# Mutating a nanobody against a bacterial isomerase

The target was 1-(5-phosphoribosyl)-5-((5-phosphoribosylamino)methylideneamino)imidazole-4-carboxamide isomerase from Gammaproteobacteria, possibly just one domain of it.

Target sequence: MTPTTVKFHKGAGSLELAYSDESRFTLSGEFLRVHSPSAEVRGHGPGEEVLQHGKNNVKISSLEAAGHYALLIHFDDGHNTGIYSWSYLKELCDQQEEYWEKYLSMLNDAGLSRDPEEQALKFFNP

Starting nanobody, numbered sequentially along the chain: QVQLQESGGGLVQAGGSLRLSCAASGSLSSKFLMGWYRQAPGKQREFVAISDAEEGLIAGSVKGRFTISRDNAKNTVYLQMNSLEPEDTAVYYCNVIDGAKSYWGQGTQVTVSA

Folding the sequences together gives this model.
């Protein structure tokens, strides 16, 4: 389903989407980043997904149209390989709360954090 | 279920050209994209180019040297790679995005010798 409005909020680094049924959603940079459809995040097939962490400060830096049915989203951490179809963006909008809760649970189960400084301390602790 | 068949990789000297192709078969909607990613040894897979039936997007790092095109009747995407440099050496993967689903080819090796 294609949105009727696509608005990039430069200050917040977030994406606002509105649809024909008047529904309206805001997707944060972090949410989009950790659910990126890129091979870096999804791997090469089912069961190869890579749990993202340390991304709580990541914002969208820019958008580019990828044909008529998708966006390439650039993030300020340099990630720019995710092509987000309108269908995938609608899925993210519809499932935002559920996907966010699942993500936080997966972080907790793995002993990982949204905070990049906590991750860095773990790697420097010989 | 979608099947992808890549071809066109190989060994070429710097400054040379190659043309990659990828044919898709199976159940696809009318609104899918086809494109190319690449992965050099020890690096993460990176975006190269993607196109729907009418328009494409090329990664900035290869803009001006690579072009993408499609034969929509054959569901086949092409990557024309000109002025190749040793840094273009990688496995090139065909990618199809159809709705929320993404499909990948097995990859084809491109090696650019100095």

All structures and outcomes here came from computed predictions, and no affinity was measured.

## L33->Q + I97->M + G99->P

In the starting binder, L33 in CDR1 lay against target A66 and A70. In CDR3, I97 contacted target I83, and the backbone of G99 hydrogen-bonded to target S85.

Predicted affinity decreased sharply, and the variant could not be placed reliably. Glutamine brought a polar group to a nonpolar contact and proline removed a backbone NH, but their effects could not be separated.

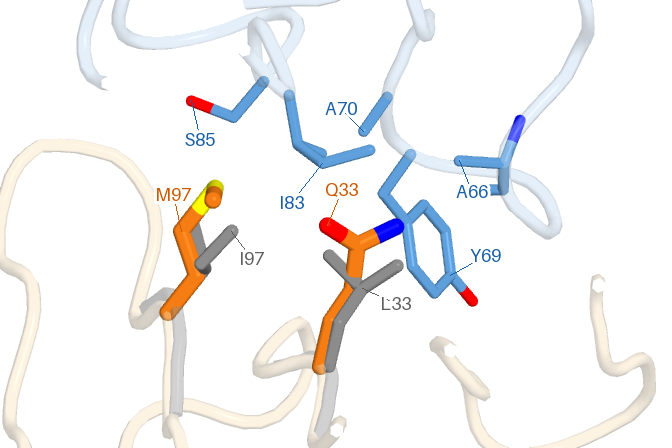
L33->Q and I97->M overlaid on the earlier pose near target A66, A70 and I83, with old side chains gray, new ones orange and target residues blue. The close-ups each come from a single predicted structure, whose polar contacts are dashed; some don't hold up in repeat predictions, and the text doesn't count them.

## A53->E

Binder A53, in CDR2, had no consistent contact with the target.

This mutation was predicted to be beneficial and was carried forward. E53 rested against target Y69 and hydrogen-bonded to it, while binder L33 gained contact with Y69 and lost it with A70. Glutamate probably helped by reaching a tyrosine that alanine was too short to engage.

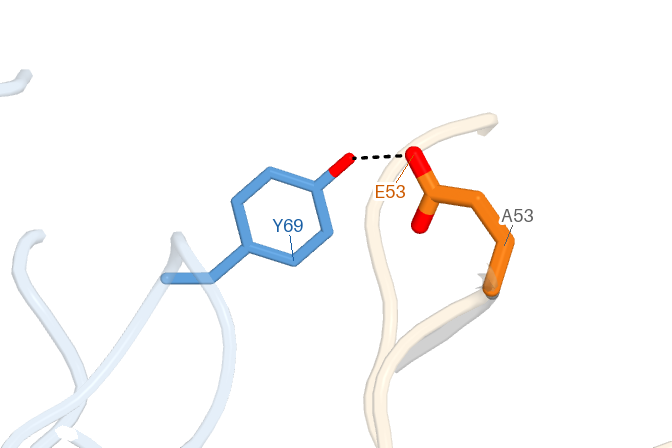
A53->E beside target Y69.

## L33->F + E55->T + L57->M

Binder L33 now touched target Y69. In CDR2, E55 met target H68, and L57 covered target E64, A66 and L72.

Compared with the best design so far, the combination was predicted to be strongly deleterious. No dependable complex emerged. Replacing both leucines may have spoiled a close fit, although losing the acid beside H68 could also have mattered.

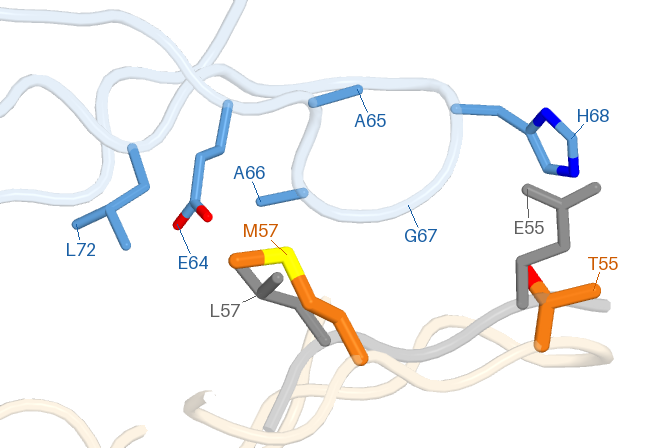
L57->M and E55->T near target E64, A66, H68 and L72.

## F32->L + I97->Y

Binder F32, in CDR1, only grazed target Y69, whereas I97 sat against target I83.

A large decrease in predicted affinity followed, with the binding mode left uncertain. Tyrosine may have fitted poorly where two isoleucines had met, or F32 may have been supporting its own loop.

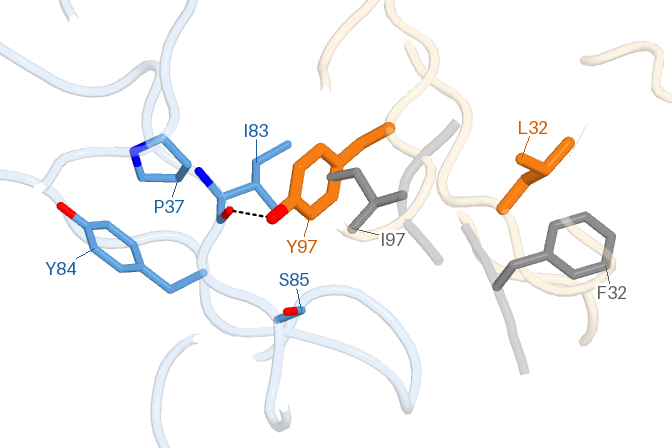
I97->Y and F32->L, with target I83, Y84 and S85.

## D52->I + I97->F

Binder D52, in CDR2, contacted target G67, H68 and Y69, and formed hydrogen bonds to both the backbone and side chain of H68. Binder I97 adjoined target I83.

The pair was predicted to be highly deleterious and gave no trustworthy structure. Isoleucine could not have reproduced the aspartate's hydrogen bonds, a plausible cost alongside the added bulk at binder position 97.

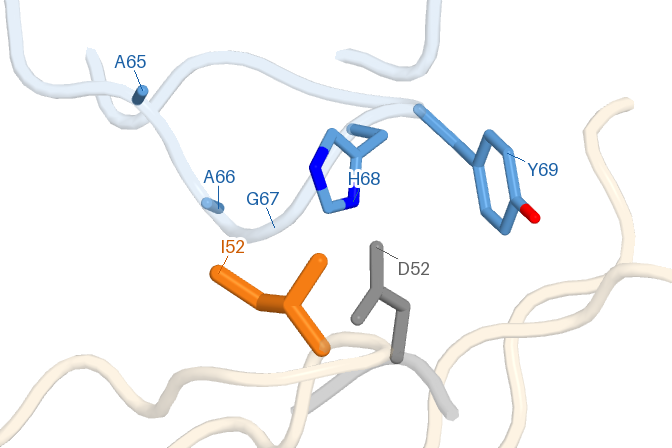
D52->I overlaid on the earlier pose near target G67, H68 and Y69.

## L33->V + L57->E + G99->R

Binder L33 leaned on target Y69, L57 spanned target E64, A66 and L72, and G99 made its backbone bond to target S85.

Predicted affinity decreased, and the nanobody adopted a different pose. V33 still met target Y69, but E57 now contacted target G67 and H68, bonding to the histidine's backbone and side chain. R99 only brushed target R42. An acid may have been ill suited to the leucine's old site beside target E64, and its new hydrogen bonds apparently did not offset what was lost.

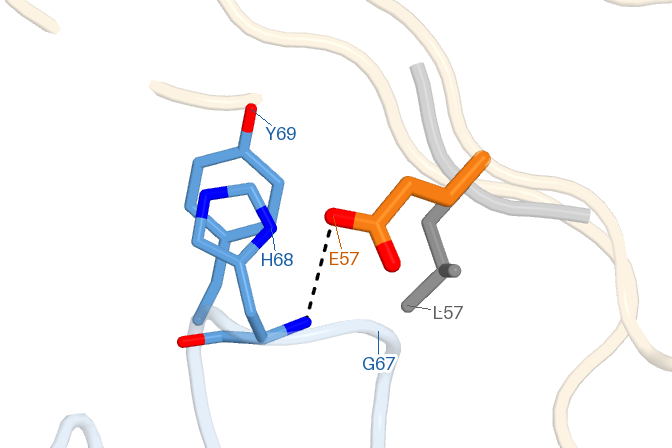
L57->E near target G67, H68 and Y69, with the old binder overlaid on the new pose.

## L33->P + G99->E

These mutations replaced the binder leucine next to target Y69 and the glycine bonded to target S85.

The variant lost a great deal of predicted affinity, and its position on the target was unresolved. Both mutations could have restricted the backbone, one by adding proline's ring and the other by removing glycine's freedom.

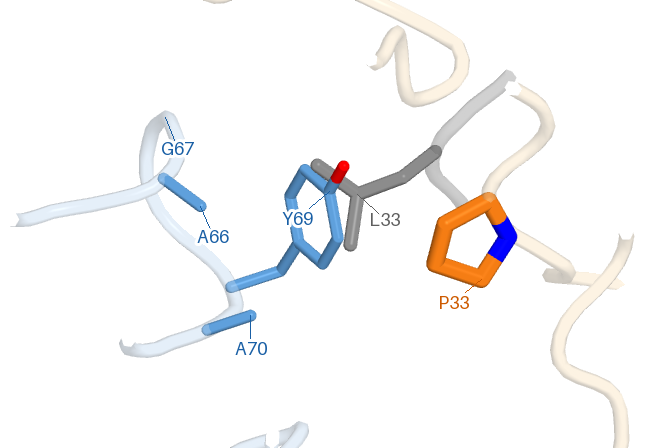
L33->P near target A66, Y69 and A70.

## D52->T + S102->R

Binder D52 was hydrogen-bonded to target H68, while S102 in CDR3 made only glancing contact with target R42.

Together the mutations were predicted to be severely deleterious, leaving no credible binding mode. Threonine lacked aspartate's charge and reach, and the new arginine might have been repelled by target R42.

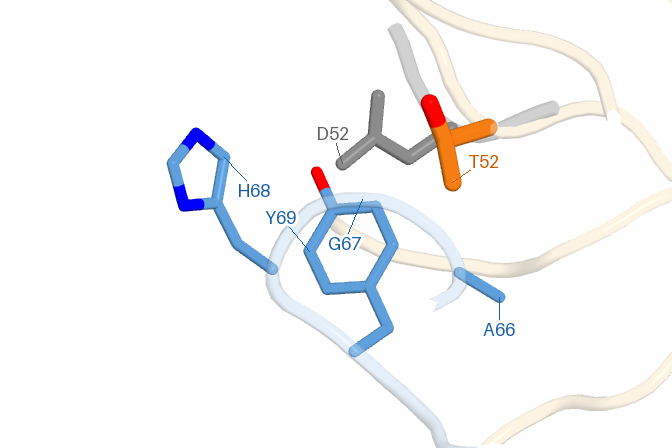
D52->T beside target G67, H68 and Y69.

## E55->H + L57->N

Binder E55 lay alongside target H68, and L57 rested on the strand residues E64, A66 and L72 of the target.

Here predicted affinity decreased steeply, and the complex could not be modelled with confidence. Asparagine was probably a poor cover for a largely nonpolar patch, while histidine removed a negative charge next to H68.

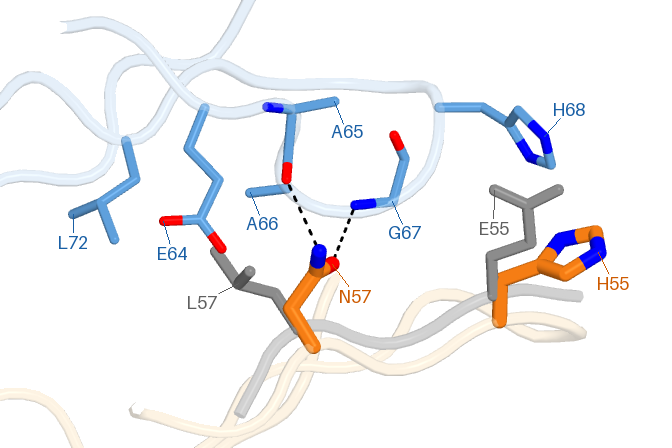
L57->N and E55->H near target E64, A66, H68 and L72.

## L33->P

This time the binder leucine touching target Y69 was replaced on its own.

The single mutation was predicted to be strongly deleterious, again with no reliable placement. Proline offered less nonpolar surface and no backbone NH, so it may have harmed both the contact and the local fold. It could by itself have accounted for the earlier result with G99->E, leaving that mutation's effect unknown.

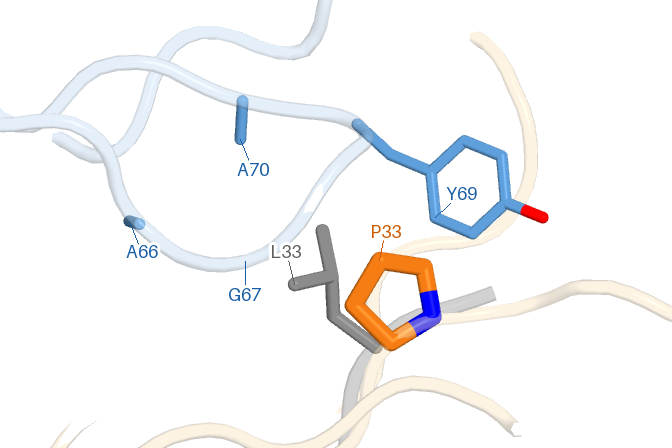
L33->P with target A66, G67, Y69 and A70.

## D52->Q + I97->L

Binder D52 engaged the target's G67 and H68 loop, and I97 touched target I83.

Although the mutations looked modest, predicted affinity decreased greatly and no convincing complex formed. Glutamine was longer than aspartate and uncharged, and leucine branched at a different carbon from isoleucine. Either site may have needed an exact shape.

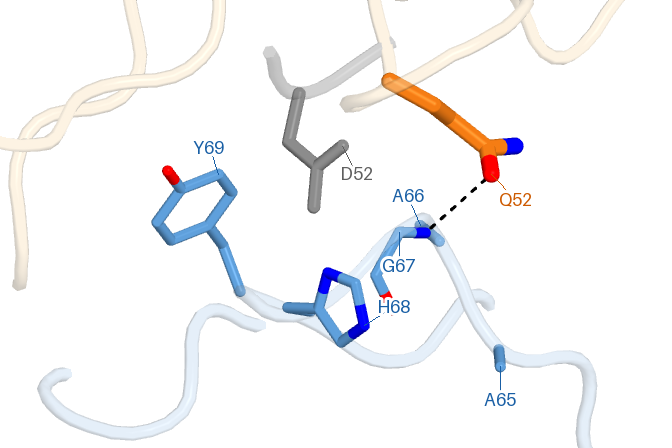
D52->Q near target G67, H68 and Y69.

## S30->Y + E53->N + I97->Y

Binder S30, in CDR1, had no lasting target contact. E53 was hydrogen-bonded to target Y69, and I97 met target I83.

This set was predicted to be very deleterious, and its pose remained undetermined. It shortened the side chain that had reached Y69 and again put an aromatic ring at binder position 97, so more than one cause was plausible.

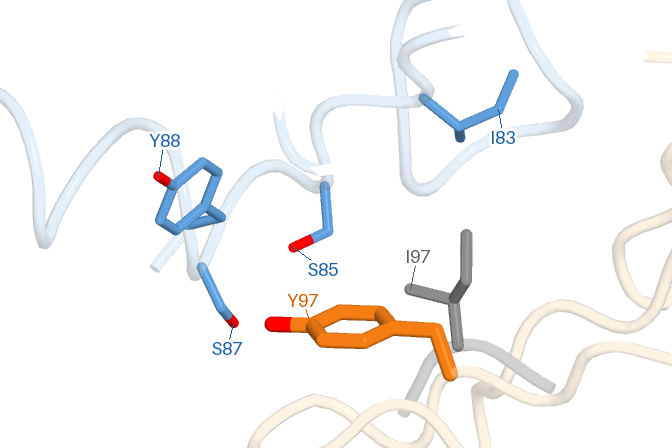
I97->Y overlaid on the earlier pose near target I83, S85, S87 and Y88.

## D52->S + E53->Y

The neighboring binder acids D52 and E53 formed hydrogen bonds to target H68 and Y69, respectively.

Replacing both brought a major decrease in predicted affinity, without a dependable model of the complex. The new hydroxyl groups could in principle have formed hydrogen bonds, but probably not with the geometry of the two carboxylates.

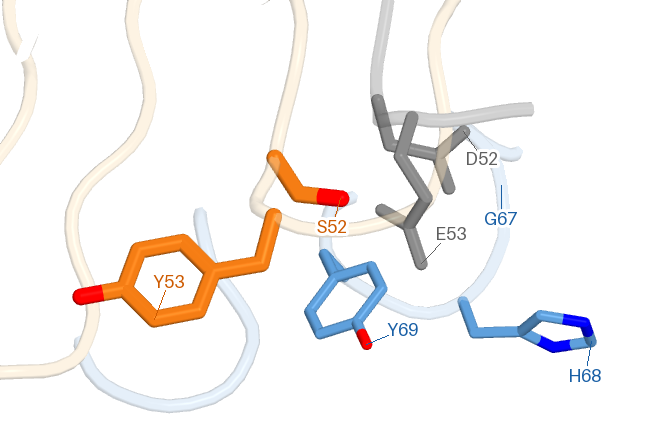
D52->S and E53->Y beside target G67, H68 and Y69.

## K31->M + E54->T

Binder K31, in CDR1, lay against target Y69, and E54, in CDR2, contacted target H68.

Predicted affinity increased, making this the best design so far. M31 kept the contact with Y69, while T54 only skimmed H68. Methionine may have suited the aromatic ring by offering a flexible chain without lysine's charge, and threonine may have eased repulsion within a run of binder acids. Neither was tested alone.

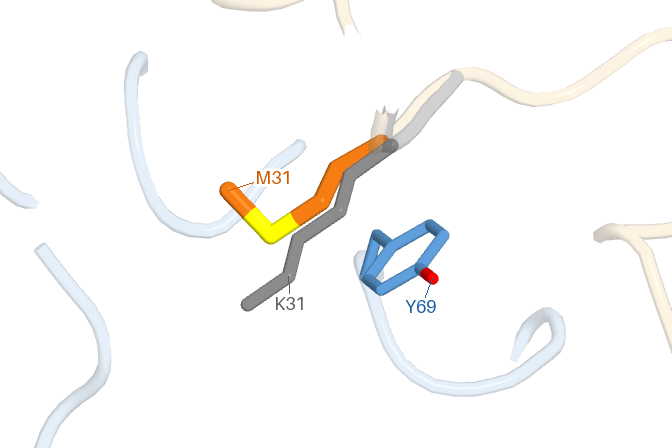
K31->M against target Y69.

## S29->G + E55->D

Binder S29, in CDR1, made no persistent contact with the target, and E55 touched target H68.

The variant was predicted to be neutral and was not carried forward. G29 likewise made no regular contact, while D55 kept the contact with H68 and added a hydrogen bond to it. The shorter acid appeared to be tolerated, but the contacts did not explain why the extra bond brought no gain.

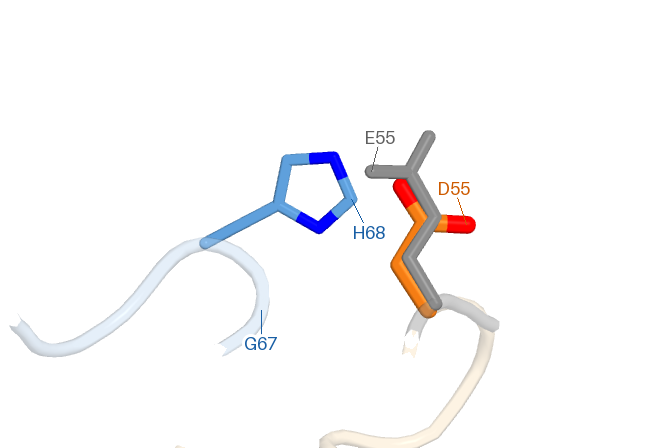
E55->D near target G67 and H68.

## F32->Y + G99->Y + A100->P

Binder F32 lightly touched target Y69. In CDR3, G99 bonded through its backbone to target S85, and A100 contacted target Y88.

The three mutations were predicted to be beneficial together, and all were kept. Y99 lay against S87 and Y88 on a target helix and hydrogen-bonded to target E91, in place of the bond to S85. P100 had no consistent target contact, Y32 still only grazed Y69, and binder framework residue F47 gained contact with target T81.

Y99 was the likeliest contributor, with a ring to cover the helix and a hydroxyl to reach the acid. Proline may have helped shape the loop, however, and no variant separated the three.

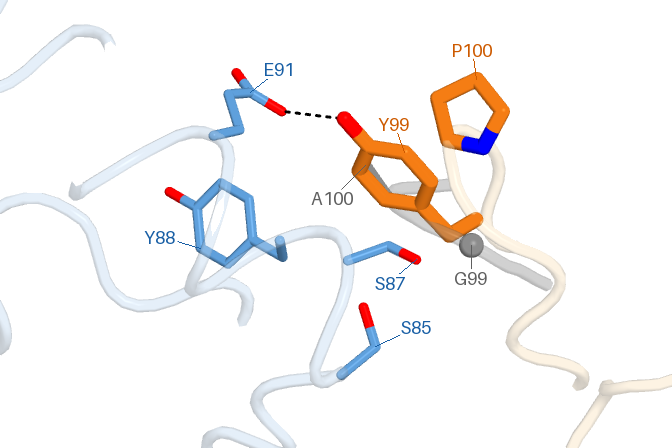
G99->Y and A100->P near target S85, S87, Y88 and E91.

## D52->L + L57->Y + Y99->V

Binder D52 bonded to target H68 between G67 and Y69, and L57 covered target E64, A66 and L72. Binder Y99 engaged target S87, Y88 and E91.

Predicted affinity decreased drastically from the best design so far, and no pose could be trusted. Leucine and valine could not have made the side-chain bonds to H68 and E91, and tyrosine may have crowded the site of binder L57.

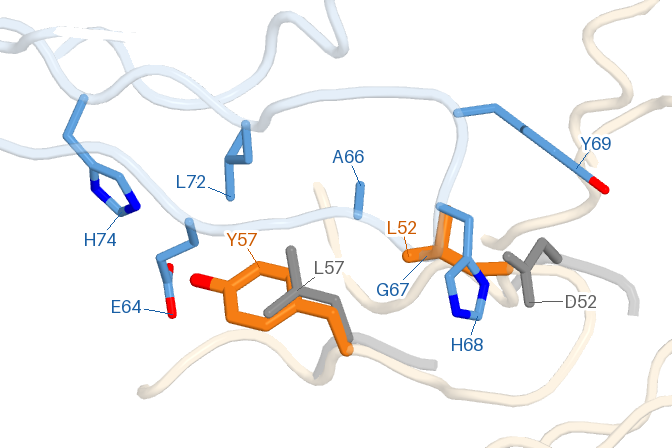
L57->Y and D52->L overlaid on the earlier pose near target E64, A66, H68 and L72.

## D52->M + L57->I

Binder D52 held its hydrogen bonds to target H68, with L57 nearby on target E64, A66 and L72.

These mutations were predicted to be markedly deleterious, and the modelled placement was unreliable. Losing the carboxylate seemed the likelier cause, though isoleucine's different branching could have contributed.

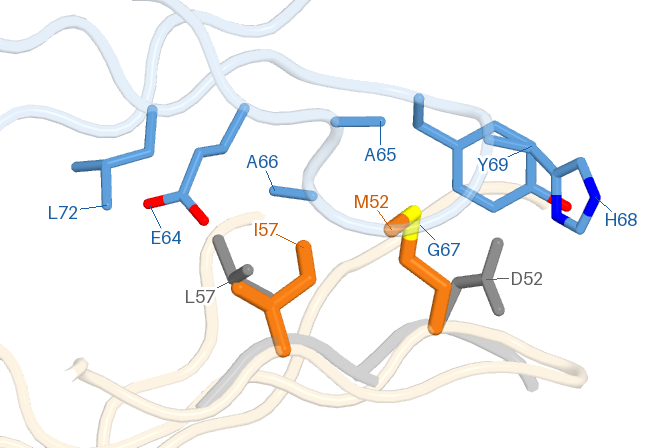
D52->M and L57->I near target E64, A66, H68 and L72.

## What the predictions favor for this target

The best design overall carried K31->M + F32->Y + A53->E + E54->T + G99->Y + A100->P. Its predicted affinity was far higher than that of the starting nanobody, and its interface was modelled with confidence.

Final sequence: QVQLQESGGGLVQAGGSLRLSCAASGSLSSMYLMGWYRQAPGKQREFVAISDETEGLIAGSVKGRFTISRDNAKNTVYLQMNSLEPEDTAVYYCNVIDYPKSYWGQGTQVTVSA

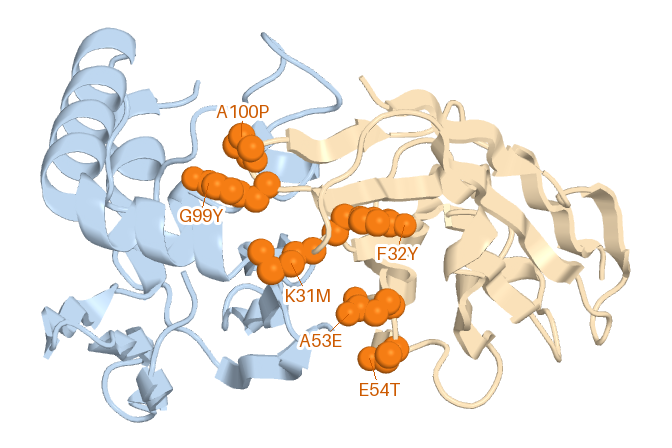
The final complex, with the target pale blue, the binder pale orange and side chains that differ from the start as orange spheres.

Around target H68 and Y69, the predictions favored acids in CDR2: D52 bonded to the histidine, E53 to the tyrosine, and either glutamate or aspartate served at binder position 55. Nonpolar binder residues M31 and L33 also contacted Y69.

On the target's strands, they favored aliphatic side chains, with binder L57 over A66 and L72, and binder I50 and I97 against I83. At the target helix, the favored arrangement was binder Y99, followed by proline, lying on S87 and Y88 and bonding to E91.

The nanobody framework carried part of the interface too, though it was never mutated. Its F47 met target L72, T81 and I83, Y37 bonded to the backbone of target T81, Q44 touched target E40, and R45 and W104 contacted target H44.

The clearest thing to avoid was proline at binder position 33, which was predicted to be deleterious by itself. Every variant that replaced binder L33, D52, L57 or I97 also lost predicted affinity, even with similar side chains. Apart from L33->P, those mutations always came with others, so the predictions favored keeping all four residues without proving each one essential.